# Nanobody mutations against a Methylobacillus PEP-CTERM protein

The target is a PEP-CTERM protein-sorting domain-containing protein from Methylobacillus.

Target sequence: MNILKSVLVPAAFLVAASSASAADVIDLGELNAGVNTYVDTVAVGAFSTNYTFSLADLSSANFSLTNVEHSNGGISVFNFSNLSYQLYDASNNWLAGAVAGGEFSFANLAAGDYYLTVSGIANGVAGGVYTGSITVAAVPEPSSVAMLLIGFAALGAVARRRNSKL

Starting nanobody, numbered sequentially rather than by an antibody scheme: QVQLVESGGGLVQAGGSLRLSCAASGFTGSIDIMGWYRQAPGKQRELVAAINSDGFRIYADFVEGRFTISRGNAKNTVYLQMNSLSVEDTAVYYCATLVRLAPRSRYQYWGQGTQVTVSS

Computed backbone of the complex, before any changes:
Amino acid sequence: MNILKSVLVPAAFLVAASSASAADVIDLGELNAGVNTYVDTVAVGAFSTNYTFSLADLSSANFSLTNVEHSNGGISVFNFSNLSYQLYDASNNWLAGAVAGGEFSFANLAAGDYYLTVSGIANGVAGGVYTGSITVAAVPEPSSVAMLLIGFAALGAVARRRNSKL
Amino acid sequence: QVQLVESGGGLVQAGGSLRLSCAASGFTGSIDIMGWYRQAPGKQRELVAAINSDGFRIYADFVEGRFTISRGNAKNTVYLQMNSLSVEDTAVYYCATLVRLAPRSRYQYWGQGTQVTVSS
């Protein structure tokens, strides 16, 4: 692949990334255990919106997004021709994604900060509407107490062996 | 700091009506969306209705024309008129707002919820 073709493809990607950094941002804050829902209306055209959130604990999580399509008299009032969503961590690593109607899940999503990018093309005469959900349940990790106890026991065992090298 | 105060919940007989109110205060910025969500015991929280700043109304399919969302004259109050209530409508109803704090920064706020109980 020559340099010009590679630059053009990365440039298109960089424009999308720049749009993400300059995109509309909705802060959901620290998510509660259970269902965390959101809704937005989008003007006709292309859009990108970043939902920022945090998880306090290691969690199982399910993500879903629905195109709330509405028609009146055979006229599409709200719709998207392309609607998808992508999950990223705080370091901008892609974790998962789907098109609207699809979902994805994690059995063990680490505590920390994340963002969900919702993007697409609203083509209803009044734009588009979507609703999404992030369903979170805390997962018992090897507790910090259990990890401390395991580590304390392991350190004790190693210390005894070294001292007794005996 | 933002406060959302719901009122109008209570006990009602099946087939009856209730009107929920939510008033938003303590914010700097504009409200892009106001809406109602509900959560029945043991169920997930679900969208009931929303209204955007242009006055477009969005209803969940289960509403089936029975509920009407509207905005008050001050535009920081939202109402949910609930008619033809059934036992399946029993839930805690939450007001939610999407507030625009800056051109590209919006924040979602939640009320504490108001109980609606429909008896047969």

All structures and binding outcomes here are computed predictions, not laboratory measurements.

## L98->D

The first design changes L98 in the binder's CDR3 loop, which rests against target I26. With L98->D, predicted association is disfavored relative to the starting nanobody, our initial baseline.

The variant cannot be placed confidently on the target. A likely reason is that aspartate trades a hydrophobic contact for a charge that is costly to bury.

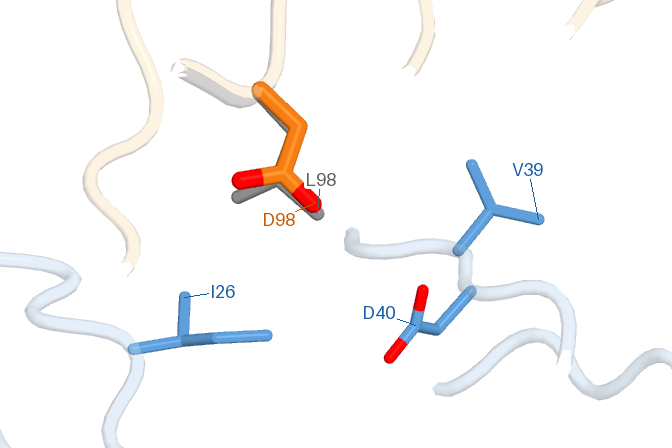
L98->D laid onto the baseline pose, with the old side chain gray, the new one orange, and target I26, V39 and D40 blue. Here and below, any dashes link polar atoms that lie close in one sampled model; the description keeps to bonds found in a majority of the models.

## L98->F

The same leucine beside target I26 now becomes aromatic. If L98->F is made, the nanobody is predicted to bind worse, so leucine stays.

No reliable binding arrangement emerges. Hydrophobicity alone seems insufficient here, and the ring may fit poorly without a compensating interaction.

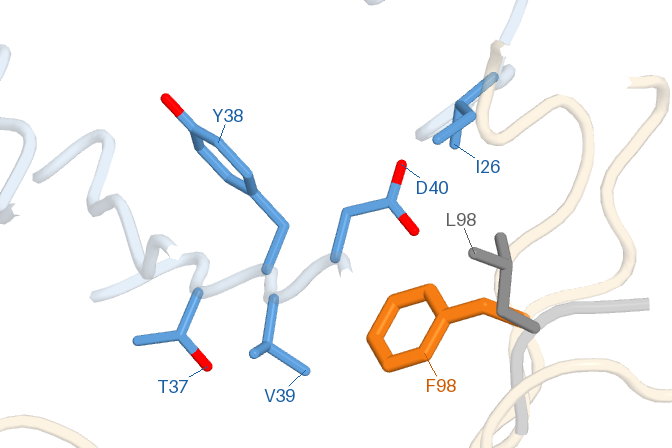
L98->F laid onto the baseline pose, near target I26, Y38 and V39.

## R106->L

Binder R106, in CDR3, forms salt bridges with target D24 and D40, touches I26, and makes backbone hydrogen bonds with V25 and D27. Owing to R106->L, the modelled complex weakens, and arginine is retained.

The variant's position is uncertain. Leucine could in principle keep the backbone bonds, so losing the positive charge near the target's aspartates is the likelier cause.

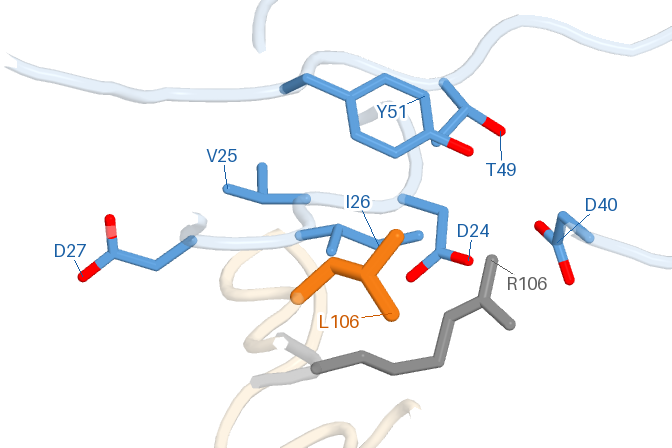
R106->L laid onto the baseline pose, near target D24, I26 and D40.

## S105->Y

Binder S105 only grazes target D24 and V25. The design with S105->Y is a stronger predicted hit and becomes the baseline.

Y105 lies against target V25 and D27 and hydrogen-bonds to D27. Tyrosine probably helps by covering a stretch of target strand that serine hardly reaches, while still offering a polar group.

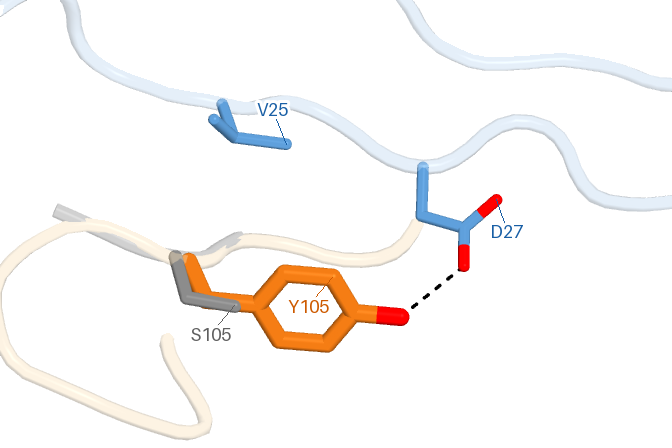
S105->Y beside target V25 and D27.

## Y107->R + Q108->L

Binder Y107 rests on target D27. Binder Q108 pairs backbone to backbone with D27, hydrogen-bonds to the backbone of target T37 and touches Y38. If both mutations were made, predicted binding would be about unchanged, so the baseline stands.

R107 adds a salt bridge with target D27, while L108 touches target L28 and loses the glutamine's contacts. A gain may offset a loss, but this design cannot separate the two.

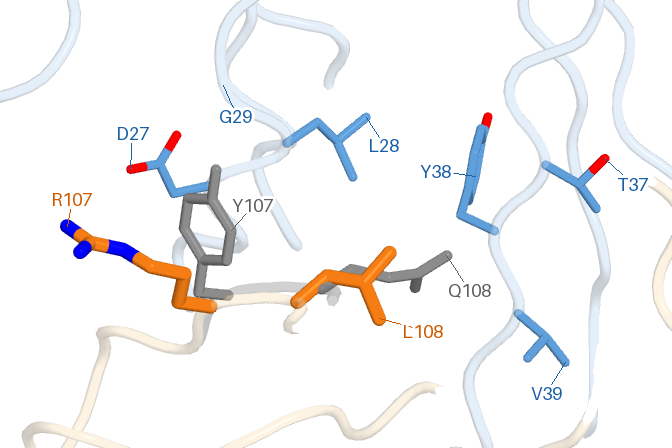
Y107->R + Q108->L near target D27, L28, T37 and Y38.

## L98->Y

Binder L98, which contacts target I26, now becomes tyrosine. The takeaway for L98->Y is that predicted binding improves, and the mutation joins Y105 in the baseline.

Y98 lies against target I26 and V39 and hydrogen-bonds to the V39 backbone. Elsewhere, binder Y107 gains contact with target G29, binder I33 loses its packing against target V39 and D40, and binder R100 loses its salt bridge with target D24. The new hydrogen bond plausibly anchors the ring as phenylalanine cannot, although phenylalanine was tried on an earlier baseline.

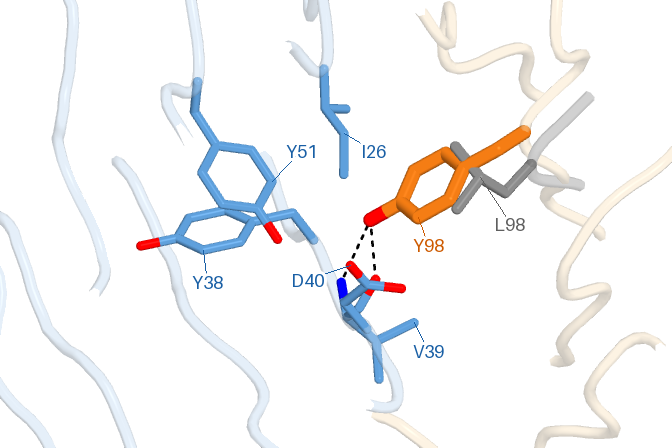
L98->Y among target I26, Y38, V39 and D40.

## Y107->L

Binder Y107 now touches target D27 and G29. For the design carrying Y107->L, predicted association is on par with the baseline, which is kept.

L107 holds the contact with target D27 but not G29, and binder W110 loses contact with target T37. The aromatic ring at 107 therefore appears dispensable.

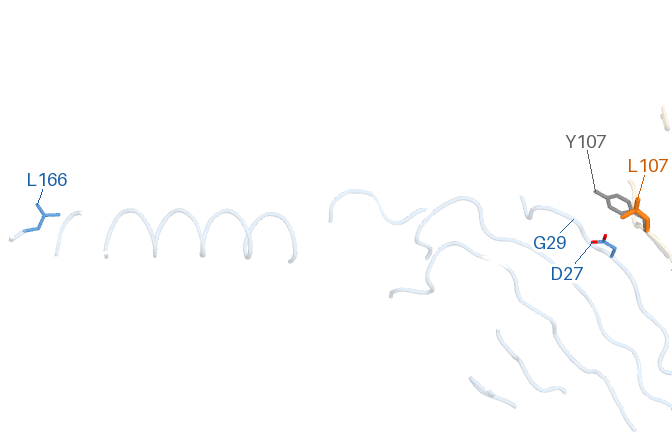
Y107->L near target D27 and G29.

## N52->Q

In CDR2, binder N52 hydrogen-bonds to target T41. If N52->Q is made, the nanobody is expected to bind far worse, and the mutation is dropped.

Q52 still bonds to T41 and also packs against it, so the contacts do not explain the large decline. Perhaps the longer side chain shifts its surroundings to make the same bond.

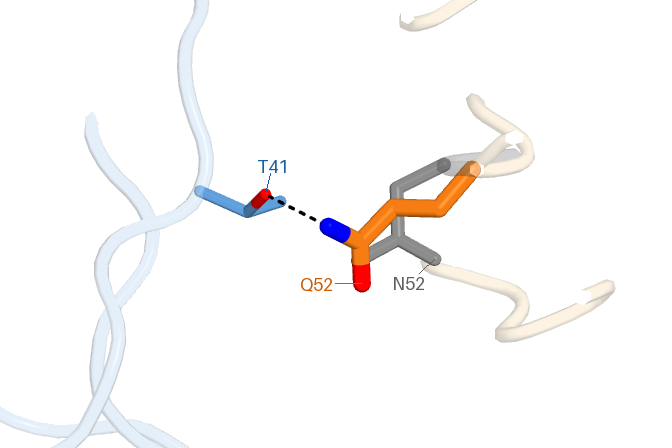
N52->Q beside target T41.

## N52->D

Binder N52, the hydrogen-bond partner of target T41, next becomes the similarly sized aspartate. With N52->D, the predicted complex weakens, so asparagine remains.

The bond again survives, leaving the contacts uninformative. A negative charge may be unwelcome near this acidic target surface. Together, the two variants suggest that both length and neutrality matter.

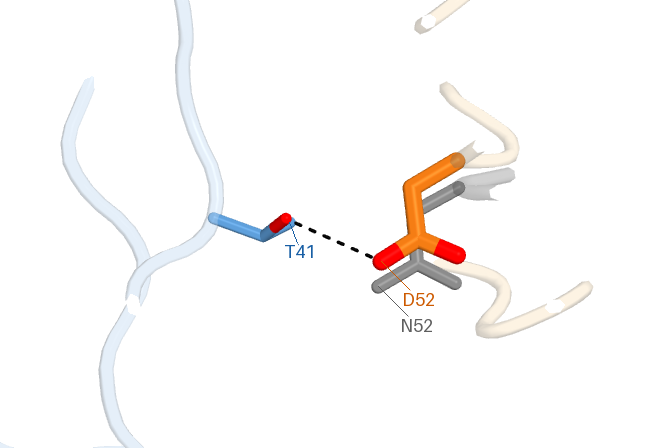
N52->D beside target T41.

## Y98->W

Binder Y98 sits against target I26 and V39 and bonds to the V39 backbone. The design with Y98->W is a much weaker predicted hit than the baseline and is set aside.

No dependable placement is found. Tryptophan is probably too bulky, and its ring NH cannot stand where tyrosine's hydroxyl does.

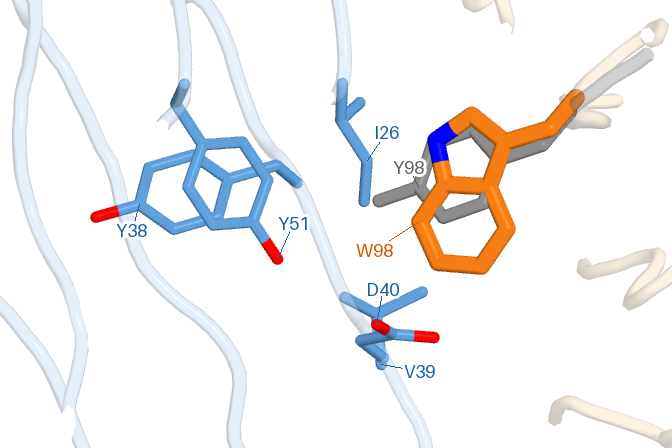
Y98->W laid onto the baseline pose, near target I26, V39 and Y51.

## Y98->F + Y107->N

This design changes binder Y98, which engages target I26 and V39, and binder Y107, which touches target D27 and G29. If both mutations were made, predicted binding would be severely compromised, so neither is kept.

The complex cannot be modelled with confidence. Losing the Y98 hydroxyl would fit the earlier phenylalanine result, but N107 may also contribute, and neither can be blamed alone.

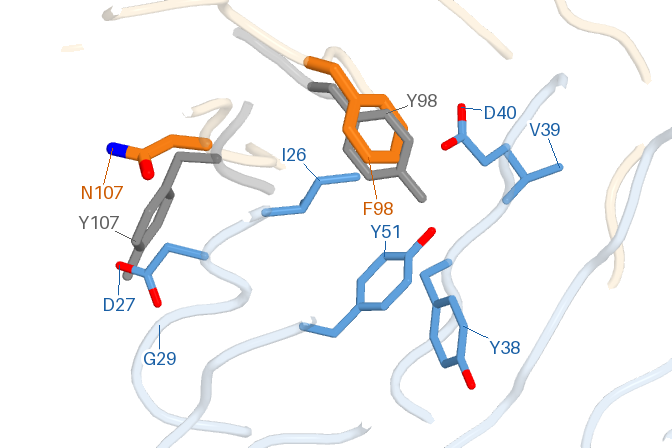
Y98->F + Y107->N near target I26, D27, G29 and V39.

## Y107->R

Binder Y107, against target D27 and G29, becomes arginine, this time with Q108 intact. The takeaway for Y107->R is that computed binding improves, and it enters the baseline.

R107 keeps the packing against target D27 and adds a salt bridge to it. Since leucine merely matches tyrosine, charge is the likely benefit. This hints that Q108->L masked a gain in the earlier pair, though the baseline has since changed.

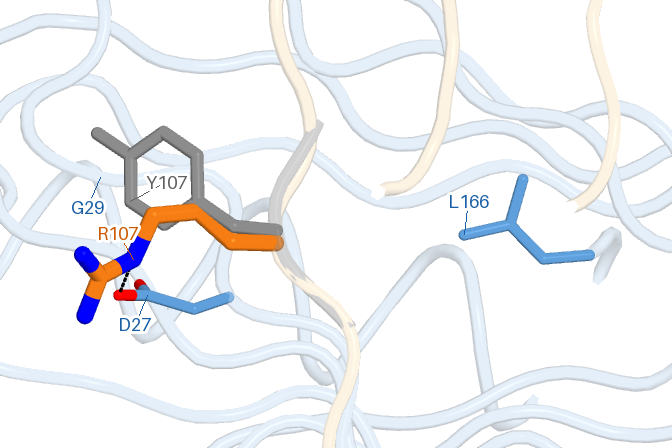
Y107->R near target D27 and G29.

## R57->I

Binder R57, in CDR2, has no consistent contact with the target. For the design carrying R57->I, predicted association is level with the baseline, so arginine stays.

I57 only brushes target F78. The position probably lies too far toward the rim to matter much.

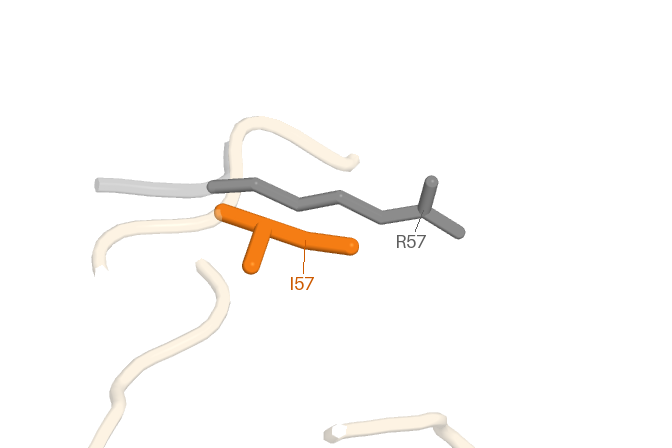
R57->I, with no target residue close enough to be drawn.

## I33->N

Binder I33, in CDR1, now makes only light contact with target V39 and T41. If I33->N is made, the nanobody is predicted to bind worse, and isoleucine is retained.

N33 hydrogen-bonds to target D40, and binder D32 no longer sits close to that like charge. However, binder framework residues R45 and W110 both lose contact with target T37. The local gains may come with a shift that costs more elsewhere.

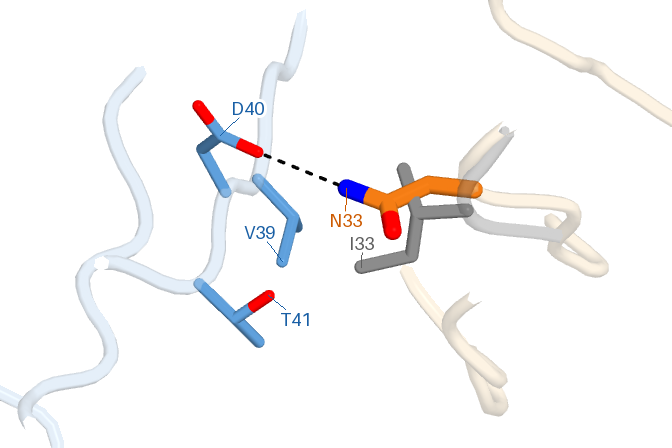
I33->N near target V39, D40 and T41.

## F56->D

Binder F56, in CDR2, just skims target A126 in this baseline. With F56->D, the modelled complex stays about as stable as before, and the mutation is not adopted.

D56 makes no lasting target contact, and binder R45 loses contact with target T37. The phenylalanine apparently contributes little at this stage.

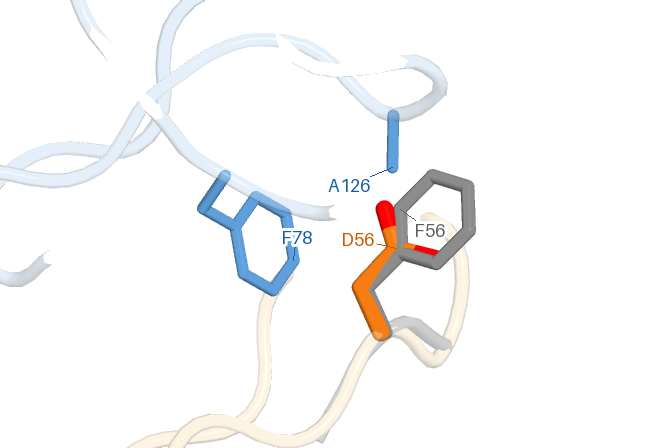
F56->D near target F78 and A126.

## F56->L + V99->I

Binder F56, in glancing contact with target A126, changes together with binder V99, a CDR3 residue with no regular target partner. The design with F56->L + V99->I is a stronger predicted hit, and both mutations are kept.

L56 nestles against target T41 and F78, while I99 still lacks a consistent contact. Leucine may fit this patch better than phenylalanine or aspartate, but I99 could influence the shape of CDR3, so the gain belongs to the pair.

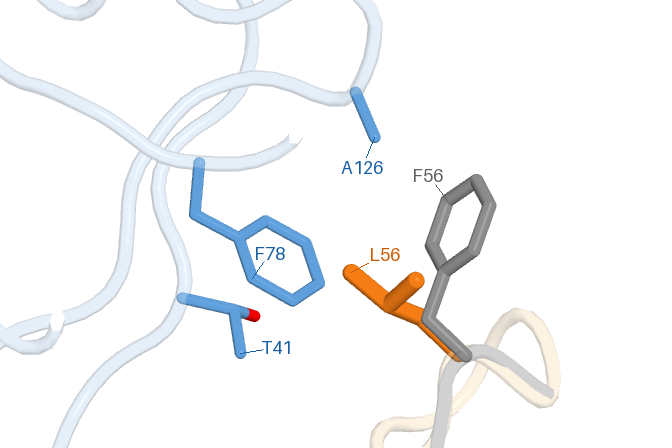
F56->L near target T41, F78 and A126.

## F56->L + L98->Y + V99->I + S105->Y + Y107->R

The best design overall carries these mutations. It is predicted to bind far better than the starting nanobody, and its interface is modelled with confidence.

Final sequence: QVQLVESGGGLVQAGGSLRLSCAASGFTGSIDIMGWYRQAPGKQRELVAAINSDGLRIYADFVEGRFTISRGNAKNTVYLQMNSLSVEDTAVYYCATYIRLAPRYRRQYWGQGTQVTVSS

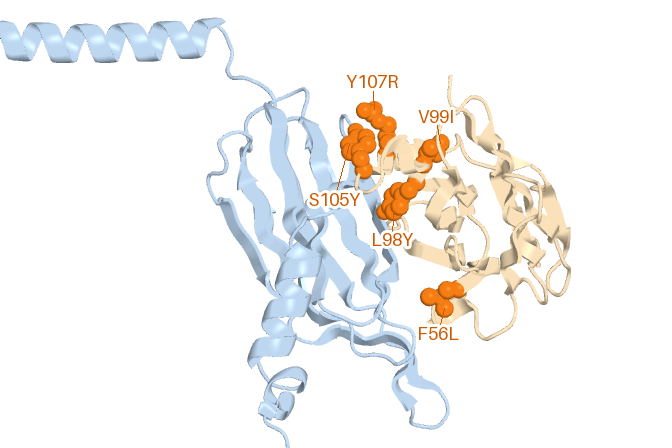
The final complex, with the target pale blue, the binder pale orange, and side chains that differ from the start as orange spheres.

## What this target wants from a binder

The predictions favor a CDR3 that runs along the target's D24–D27 strand, with binder R104, R106 and Q108 pairing backbone to backbone. Arginines complement the acidic surface: binder R104 meets target D24, R106 meets D40, and R107 meets D27. Tyrosine suits binder positions 98 and 105, where it combines packing with a hydrogen bond.

In CDR2, the predictions favor a short, neutral asparagine at 52 facing target T41. Aliphatic L56, favored together with I99, joins I58 against target T41 and F78. Binder framework residues Y37, Q44, R45 and W110 cover the patch formed by target V35 and T37.

The models disfavor aspartate, phenylalanine or tryptophan at binder position 98, leucine at 106, glutamine or aspartate at 52, and asparagine at 33. Keeping or adding a hydrogen bond does not guarantee better predicted binding, so each mutation should be judged across the whole interface.